Substitutions in a nanobody against Hyphomicrobium CutA

The starting design was a 114-residue nanobody, modelled with its CDRs and part of its framework against the divalent-cation tolerance protein CutA from Hyphomicrobium. All structures and binding effects here came from computation, not experiment.

Target sequence: MSTNDKPPSRDIEEEPATPAGDVVMIYATFPDRSAALALGRELVEQGLAGCINVLPAMTSIYVWKGETETAEEAVLIAKLSRQGADRAVAHIVANHPYETPAVLVVPVVGGSSDYLNWVVGGTRP

Starting nanobody: QVQLVESGGGLVQVGGSLRLSCVVSGSVSSSASMGWYRQAPGKRREMVADIYRSGRLIYAGSVKGRFTISRDNAKKTSYLQMNNVKPEDTGVYYCRLIERPSYWGQGTQVTVSS

Here is the predicted structure of the unmutated complex.
């Protein structure tokens, strides 16, 4: 059916709002604020993330060789299109100081549409 | 089991140079990420320079262009070459093996005098 054959009663052929499922957050831990900022800035500058946040201090608790360890670390949160997630994860892992870094992809299940659109627009295809 | 031993600290005149060394012993990868951190009196410990397992180098803005971090993986040693030192470079310099968990040396004093 041709899109031009019907009289328009309302123009609703706008681009669809960005579904929340098209956005992810990456949660990654770093040894300190400086490490998180250095990589986070690079993600934004290279279009691998729409934006990033750094939480400069957090406490990690984990078991290492049978002992409970406590460490002070920083958190990088990156917000980006789902399409770009593998690329961003690979970049973080390749440039991370740890041998086995914590880098997690977290789906975004909802959010404000203008913000979600902005995040996707800031992530290169 | 893992130990880090810094050496090379001491007194240095403004504008001079000093080279710090950090030798790592124990069961740890020879290519593990290493860093140098410093603490001046009355201040928090701050990152000076890191060298990652990937070879990536990170410098604090205050030392960029004056300090160089490097490593010798065969000797499990990290170096910090400090050139054109300034009074604000005075402090205790700590070597760090950057991993989970991280390991720290005991520190070596650097004092910049006029």

Numbering runs sequentially along each chain rather than following an antibody scheme. The binder's S33, Y52 and I98 gathered around P97 in a target loop, while its R100 and P101 lay against the target's aromatic Y62, W64 and Y98. Binder arginines 56, 96 and 100 formed salt bridges with target E42, D32 and E73, respectively. Each trial was compared with the baseline, the best design up to then.

The first trial put R to E at position 53 in CDR2, and engagement was predicted to be severely impaired. The arginine had rested against target E99, whereas the glutamate found no stable partner. Placing a negative charge near that acidic residue probably caused repulsion.

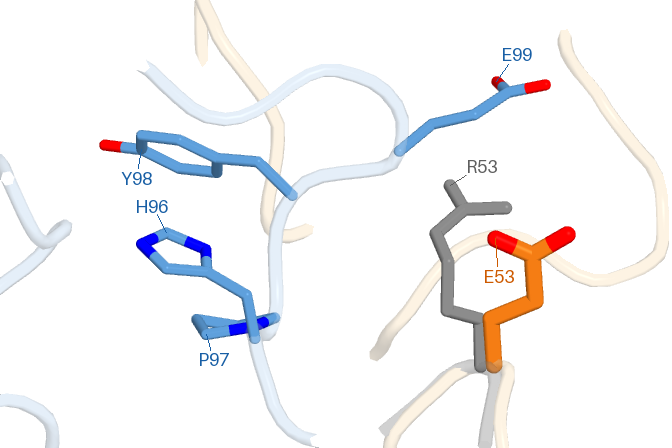
R to E at position 53 near target P97, Y98 and E99, with the old side chain gray, the new one orange and the target blue. Here and below, any dashes link polar atoms that lie close in one sampled model; the text counts only contacts that most of the models share.

With S to T at position 33 in CDR1 and Y to R at position 52 in CDR2, the variant performed worse than the baseline in the model. Threonine kept serine's hydrogen bond to the target's P97 backbone. Arginine bonded to the backbone of target N95 but gave up the tyrosine's packing on N95 and H96. Losing the ring may have mattered, though the substitutions were not separated.

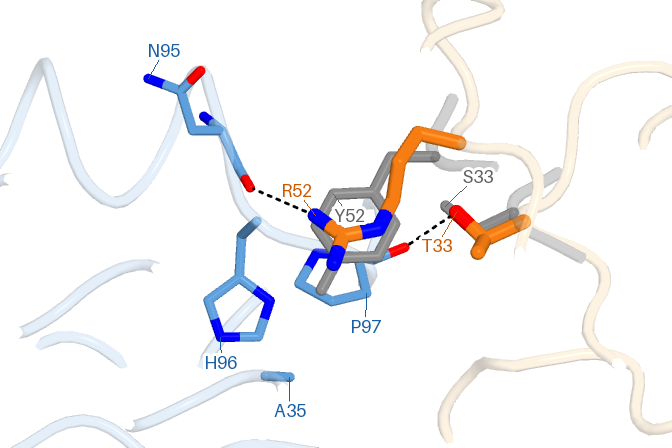
S to T at position 33 and Y to R at position 52, with target N95, H96 and P97.

Next to the baseline, R to E at position 96 in CDR3 was predicted to bind worse. The salt bridge to target D32 disappeared with nothing replacing it, and an acid was presumably a poor neighbour for that aspartate.

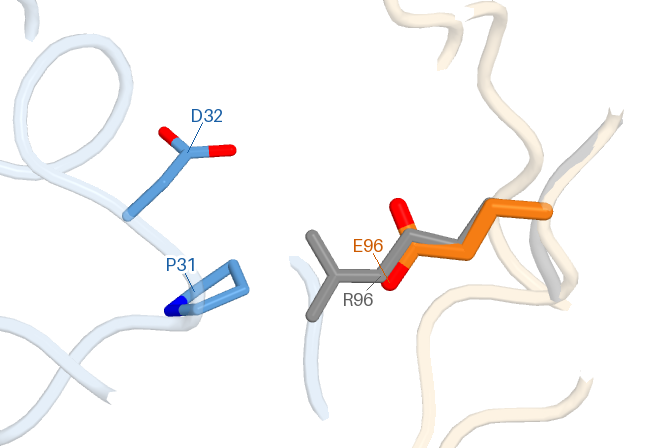
R to E at position 96, with target P31 and D32.

For S to R at position 31 in CDR1, computed binding was about as strong as the baseline's. Neither side chain made lasting contact with the target, which likely explained the indifference.

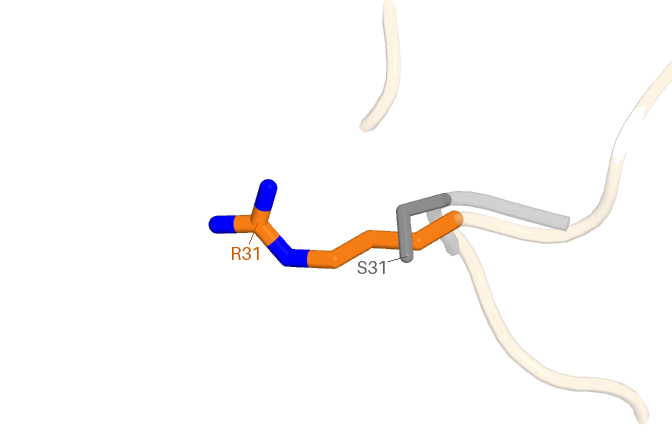
S to R at position 31, with no target residue close enough to draw.

When the binder took on S to W at position 33 and R to K at position 53, predicted engagement was impaired. Tryptophan lost the serine's hold on target P97, and lysine left target E99 for the backbone of Y98. The pose shifted, pulling binder R100 off target Y62 and Y98. The indole may have been too bulky for the serine's place.

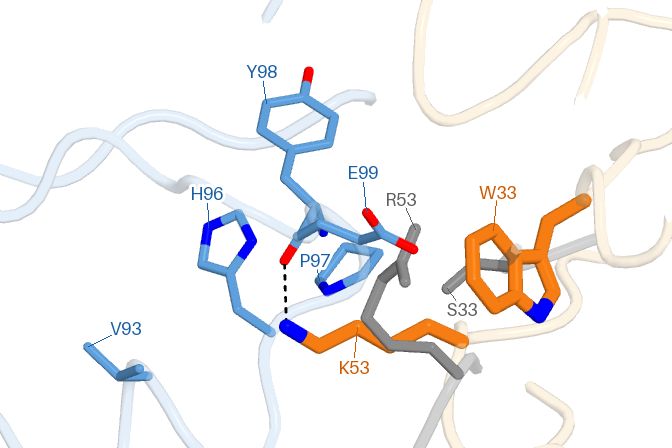
S to W at position 33 and R to K at position 53, with target P97, Y98 and E99.

Combining R to S at position 56 in CDR2 with R to E at position 96 performed far worse in the model. No reliable pose emerged, so new contacts could not be read. The arginines had bridged to target E42 and D32, and removing both perhaps left too little to orient the binder.

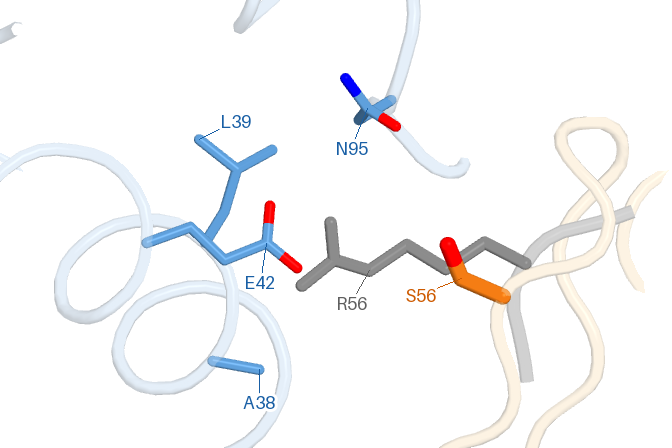
R to S at position 56, with target E42 and N95.

Relative to the baseline, Y to F at position 52 was predicted to bind better, and it was carried forward. Without its hydroxyl, the ring left target N95 and H96 and settled against A35 and P97, a nonpolar surface that plausibly suited it. Binder I58 also gained packing on target S34. The improvement came even though binder R96 lost its salt bridge.

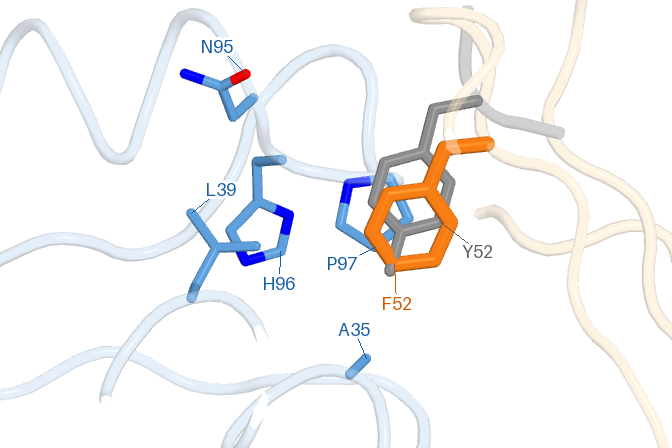
Y to F at position 52, with target A35, N95, H96 and P97.

For R to K at position 100 with Y to L at position 103, both in CDR3, computed binding roughly matched the new baseline. Lysine kept the salt bridge to target E73 and lay against Y62 and Y98, so either long, positive side chain seemed adequate. The tyrosine had only grazed target W64, leaving little for the leucine to lose.

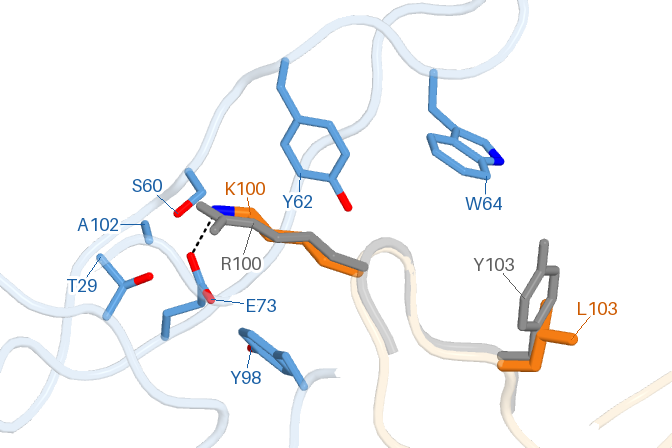
R to K at position 100 and Y to L at position 103, with target Y62, W64, E73 and Y98.

With E to R at position 99 in CDR3, engagement was expected to be preserved. The binder's glutamate had sat near the target's own E99. Arginine removed that like-charge pairing but merely brushed target W64 and Y98, and the contacts did not explain why the relief brought no gain.

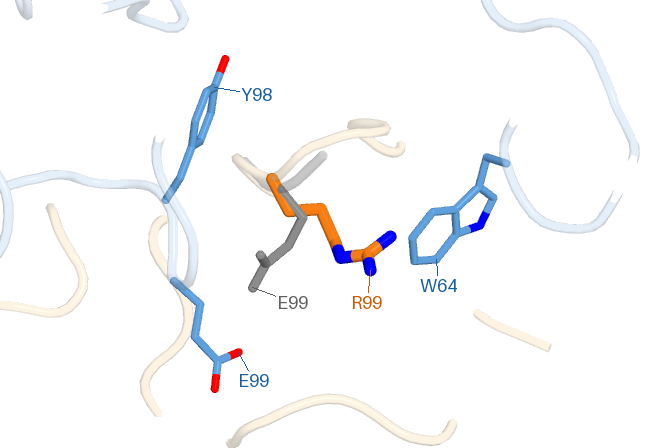
E to R at binder position 99, with target W64, Y98 and E99.

The variant with S to A at position 54 in CDR2 and I to G at position 98 in CDR3 performed far below the baseline computationally. Its placement on the target was uncertain. The serine had been peripheral, whereas the isoleucine had packed against target P31 and Y98. Glycine removed that packing and could loosen the loop, making it the likelier cause.

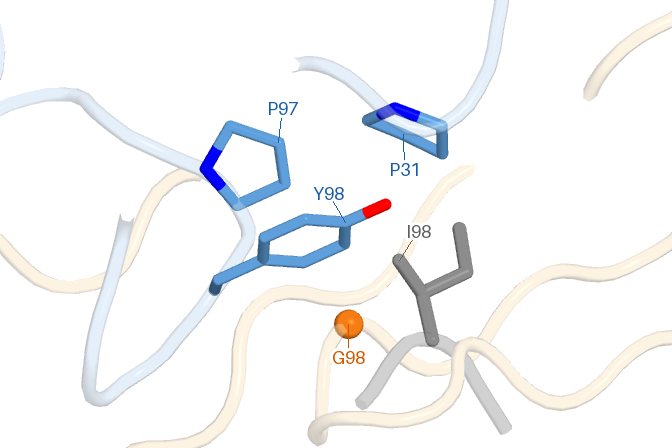
I to G at position 98, with target P31, P97 and Y98.

Beside the baseline, S to I at position 33 with R to N at position 56 was predicted to bind far worse. Again, no dependable pose was found. Isoleucine lacked serine's hydroxyl for bonding near target P97, and asparagine was shorter and uncharged where arginine had reached target L39, E42 and N95. Either could have contributed.

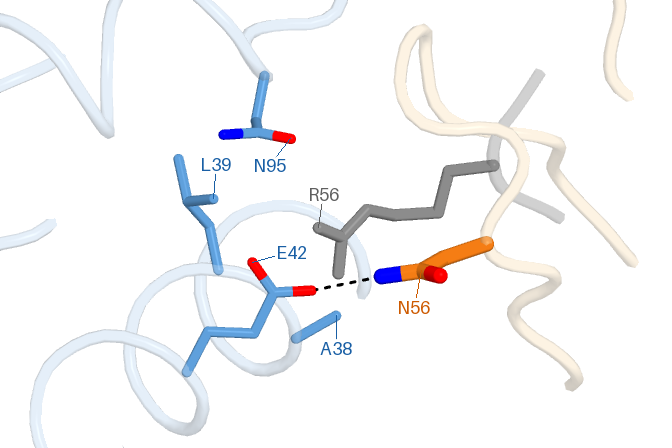
R to N at position 56, with target L39, E42 and N95.

For F to W at position 52 with R to I at position 56, computed binding was stronger, and this pair became the baseline. Tryptophan stayed on target A35 and P97. Isoleucine gave up the E42 salt bridge and packed against target N95, as binder S54 now did too. Close packing apparently made up for the lost charge pair, though neither substitution could be credited alone.

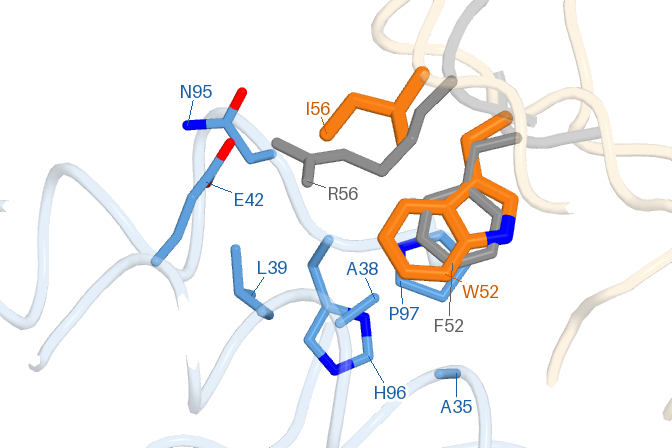
F to W at position 52 and R to I at position 56, with target A35, E42, N95 and P97.

On adding R to Y at position 100 and P to R at position 101 in CDR3, predicted engagement fell sharply. Tyrosine lay on target W64, abandoning E73 and Y98, and binder E99 lost its hydrogen bond to the target backbone. The new arginine kept contact with target W64 and bridged to E69, but this apparently could not offset the disturbed loop.

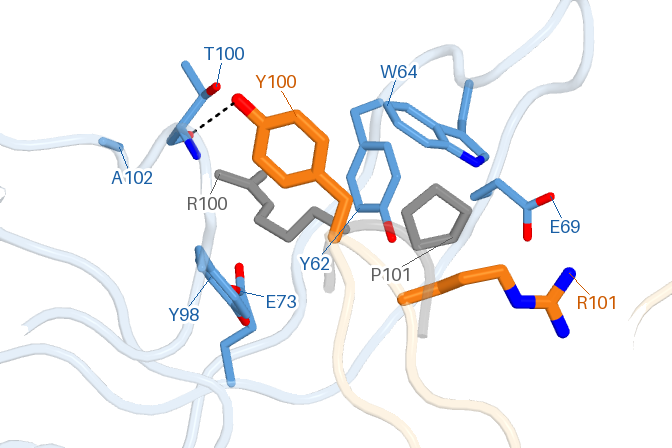
R to Y at position 100 and P to R at position 101, with target W64, E69, E73 and Y98.

Pairing W to F at position 52 with I to V at position 58 in CDR2 performed on par with the baseline in the model. Phenylalanine held target A35 and P97 and added L39, while valine kept A38 and added S34. The smaller hydrophobic residues seemed to cover this surface comparably.

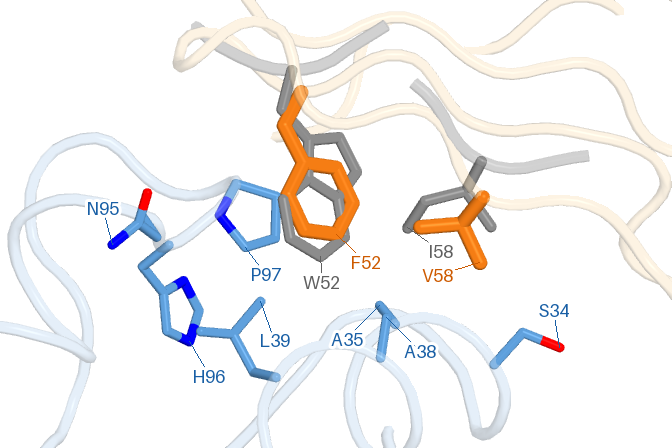
W to F at position 52 and I to V at position 58, with target S34, A35, A38, L39 and P97.

Compared with the baseline, R to L at position 53 with R to Y at position 100 was predicted to bind worse. Leucine still touched target E99 but lost P97. Tyrosine packed against target Y62, E73 and Y98 without the salt bridge. Both substitutions removed positive charge beside a target glutamate, a plausible shared cost.

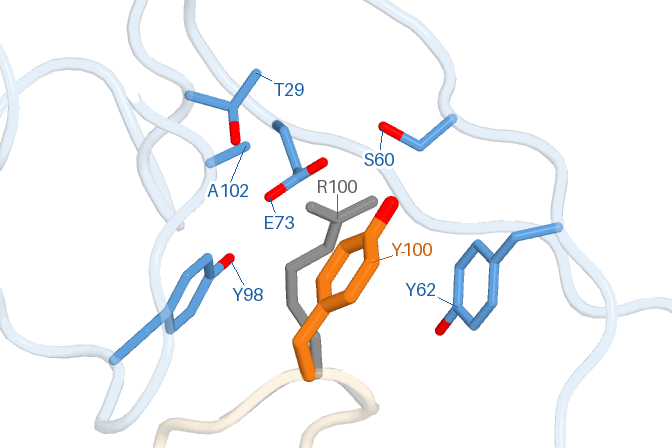
R to Y at position 100, with target Y62, E73 and Y98.

For S to G at position 33 with I to T at position 58, computed binding was much weaker than the baseline's. Glycine lost the hydrogen bond and packing at target P97, and the more polar threonine scarcely reached target A38. The two losses probably compounded.

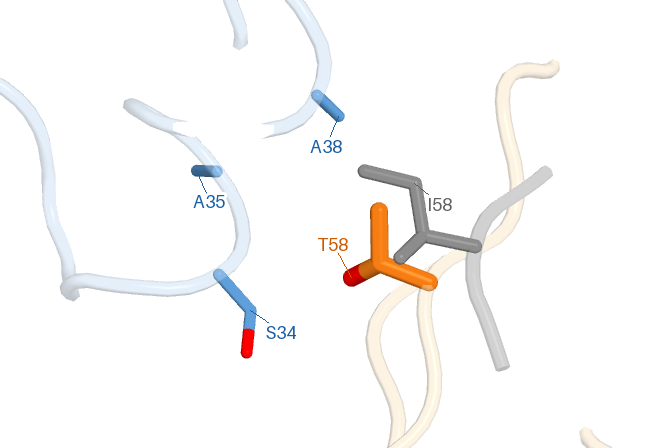
I to T at position 58, with target S34, A35 and A38.

The best design overall therefore carried Y to W at position 52 and R to I at position 56. It had a confidently modelled interface and was predicted to bind far better than the start.

Final nanobody: QVQLVESGGGLVQVGGSLRLSCVVSGSVSSSASMGWYRQAPGKRREMVADIWRSGILIYAGSVKGRFTISRDNAKKTSYLQMNNVKPEDTGVYYCRLIERPSYWGQGTQVTVSS

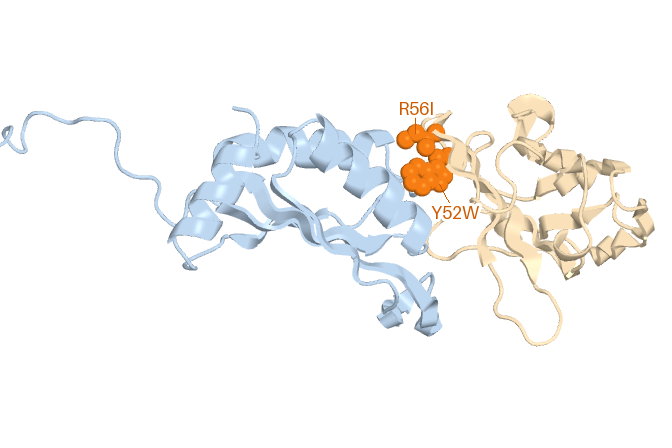
The final complex, with the target pale blue, the binder pale orange and the side chains that differ from the start as orange spheres.

For this target, the predictions favored a nonpolar aromatic, F or W, at binder position 52 against target A35 and P97, with hydrophobic support from I56 and from I or V at 58. They favored positive side chains facing the target's acids: R53 near E99, R96 near D32, and R or K at 100 near E73. Binder S33, I98 and P101 looked worth keeping for their fit against target P97, Y98 and W64, although each was changed only alongside another residue. Binder positions 31, 99 and 103 tolerated the substitutions tried. The clearest thing to avoid was glutamate at 53 or 96, and the paired trials also cautioned against glycine at 33 or 98, bulk at 33, small polar residues at 56 and tyrosine at 100.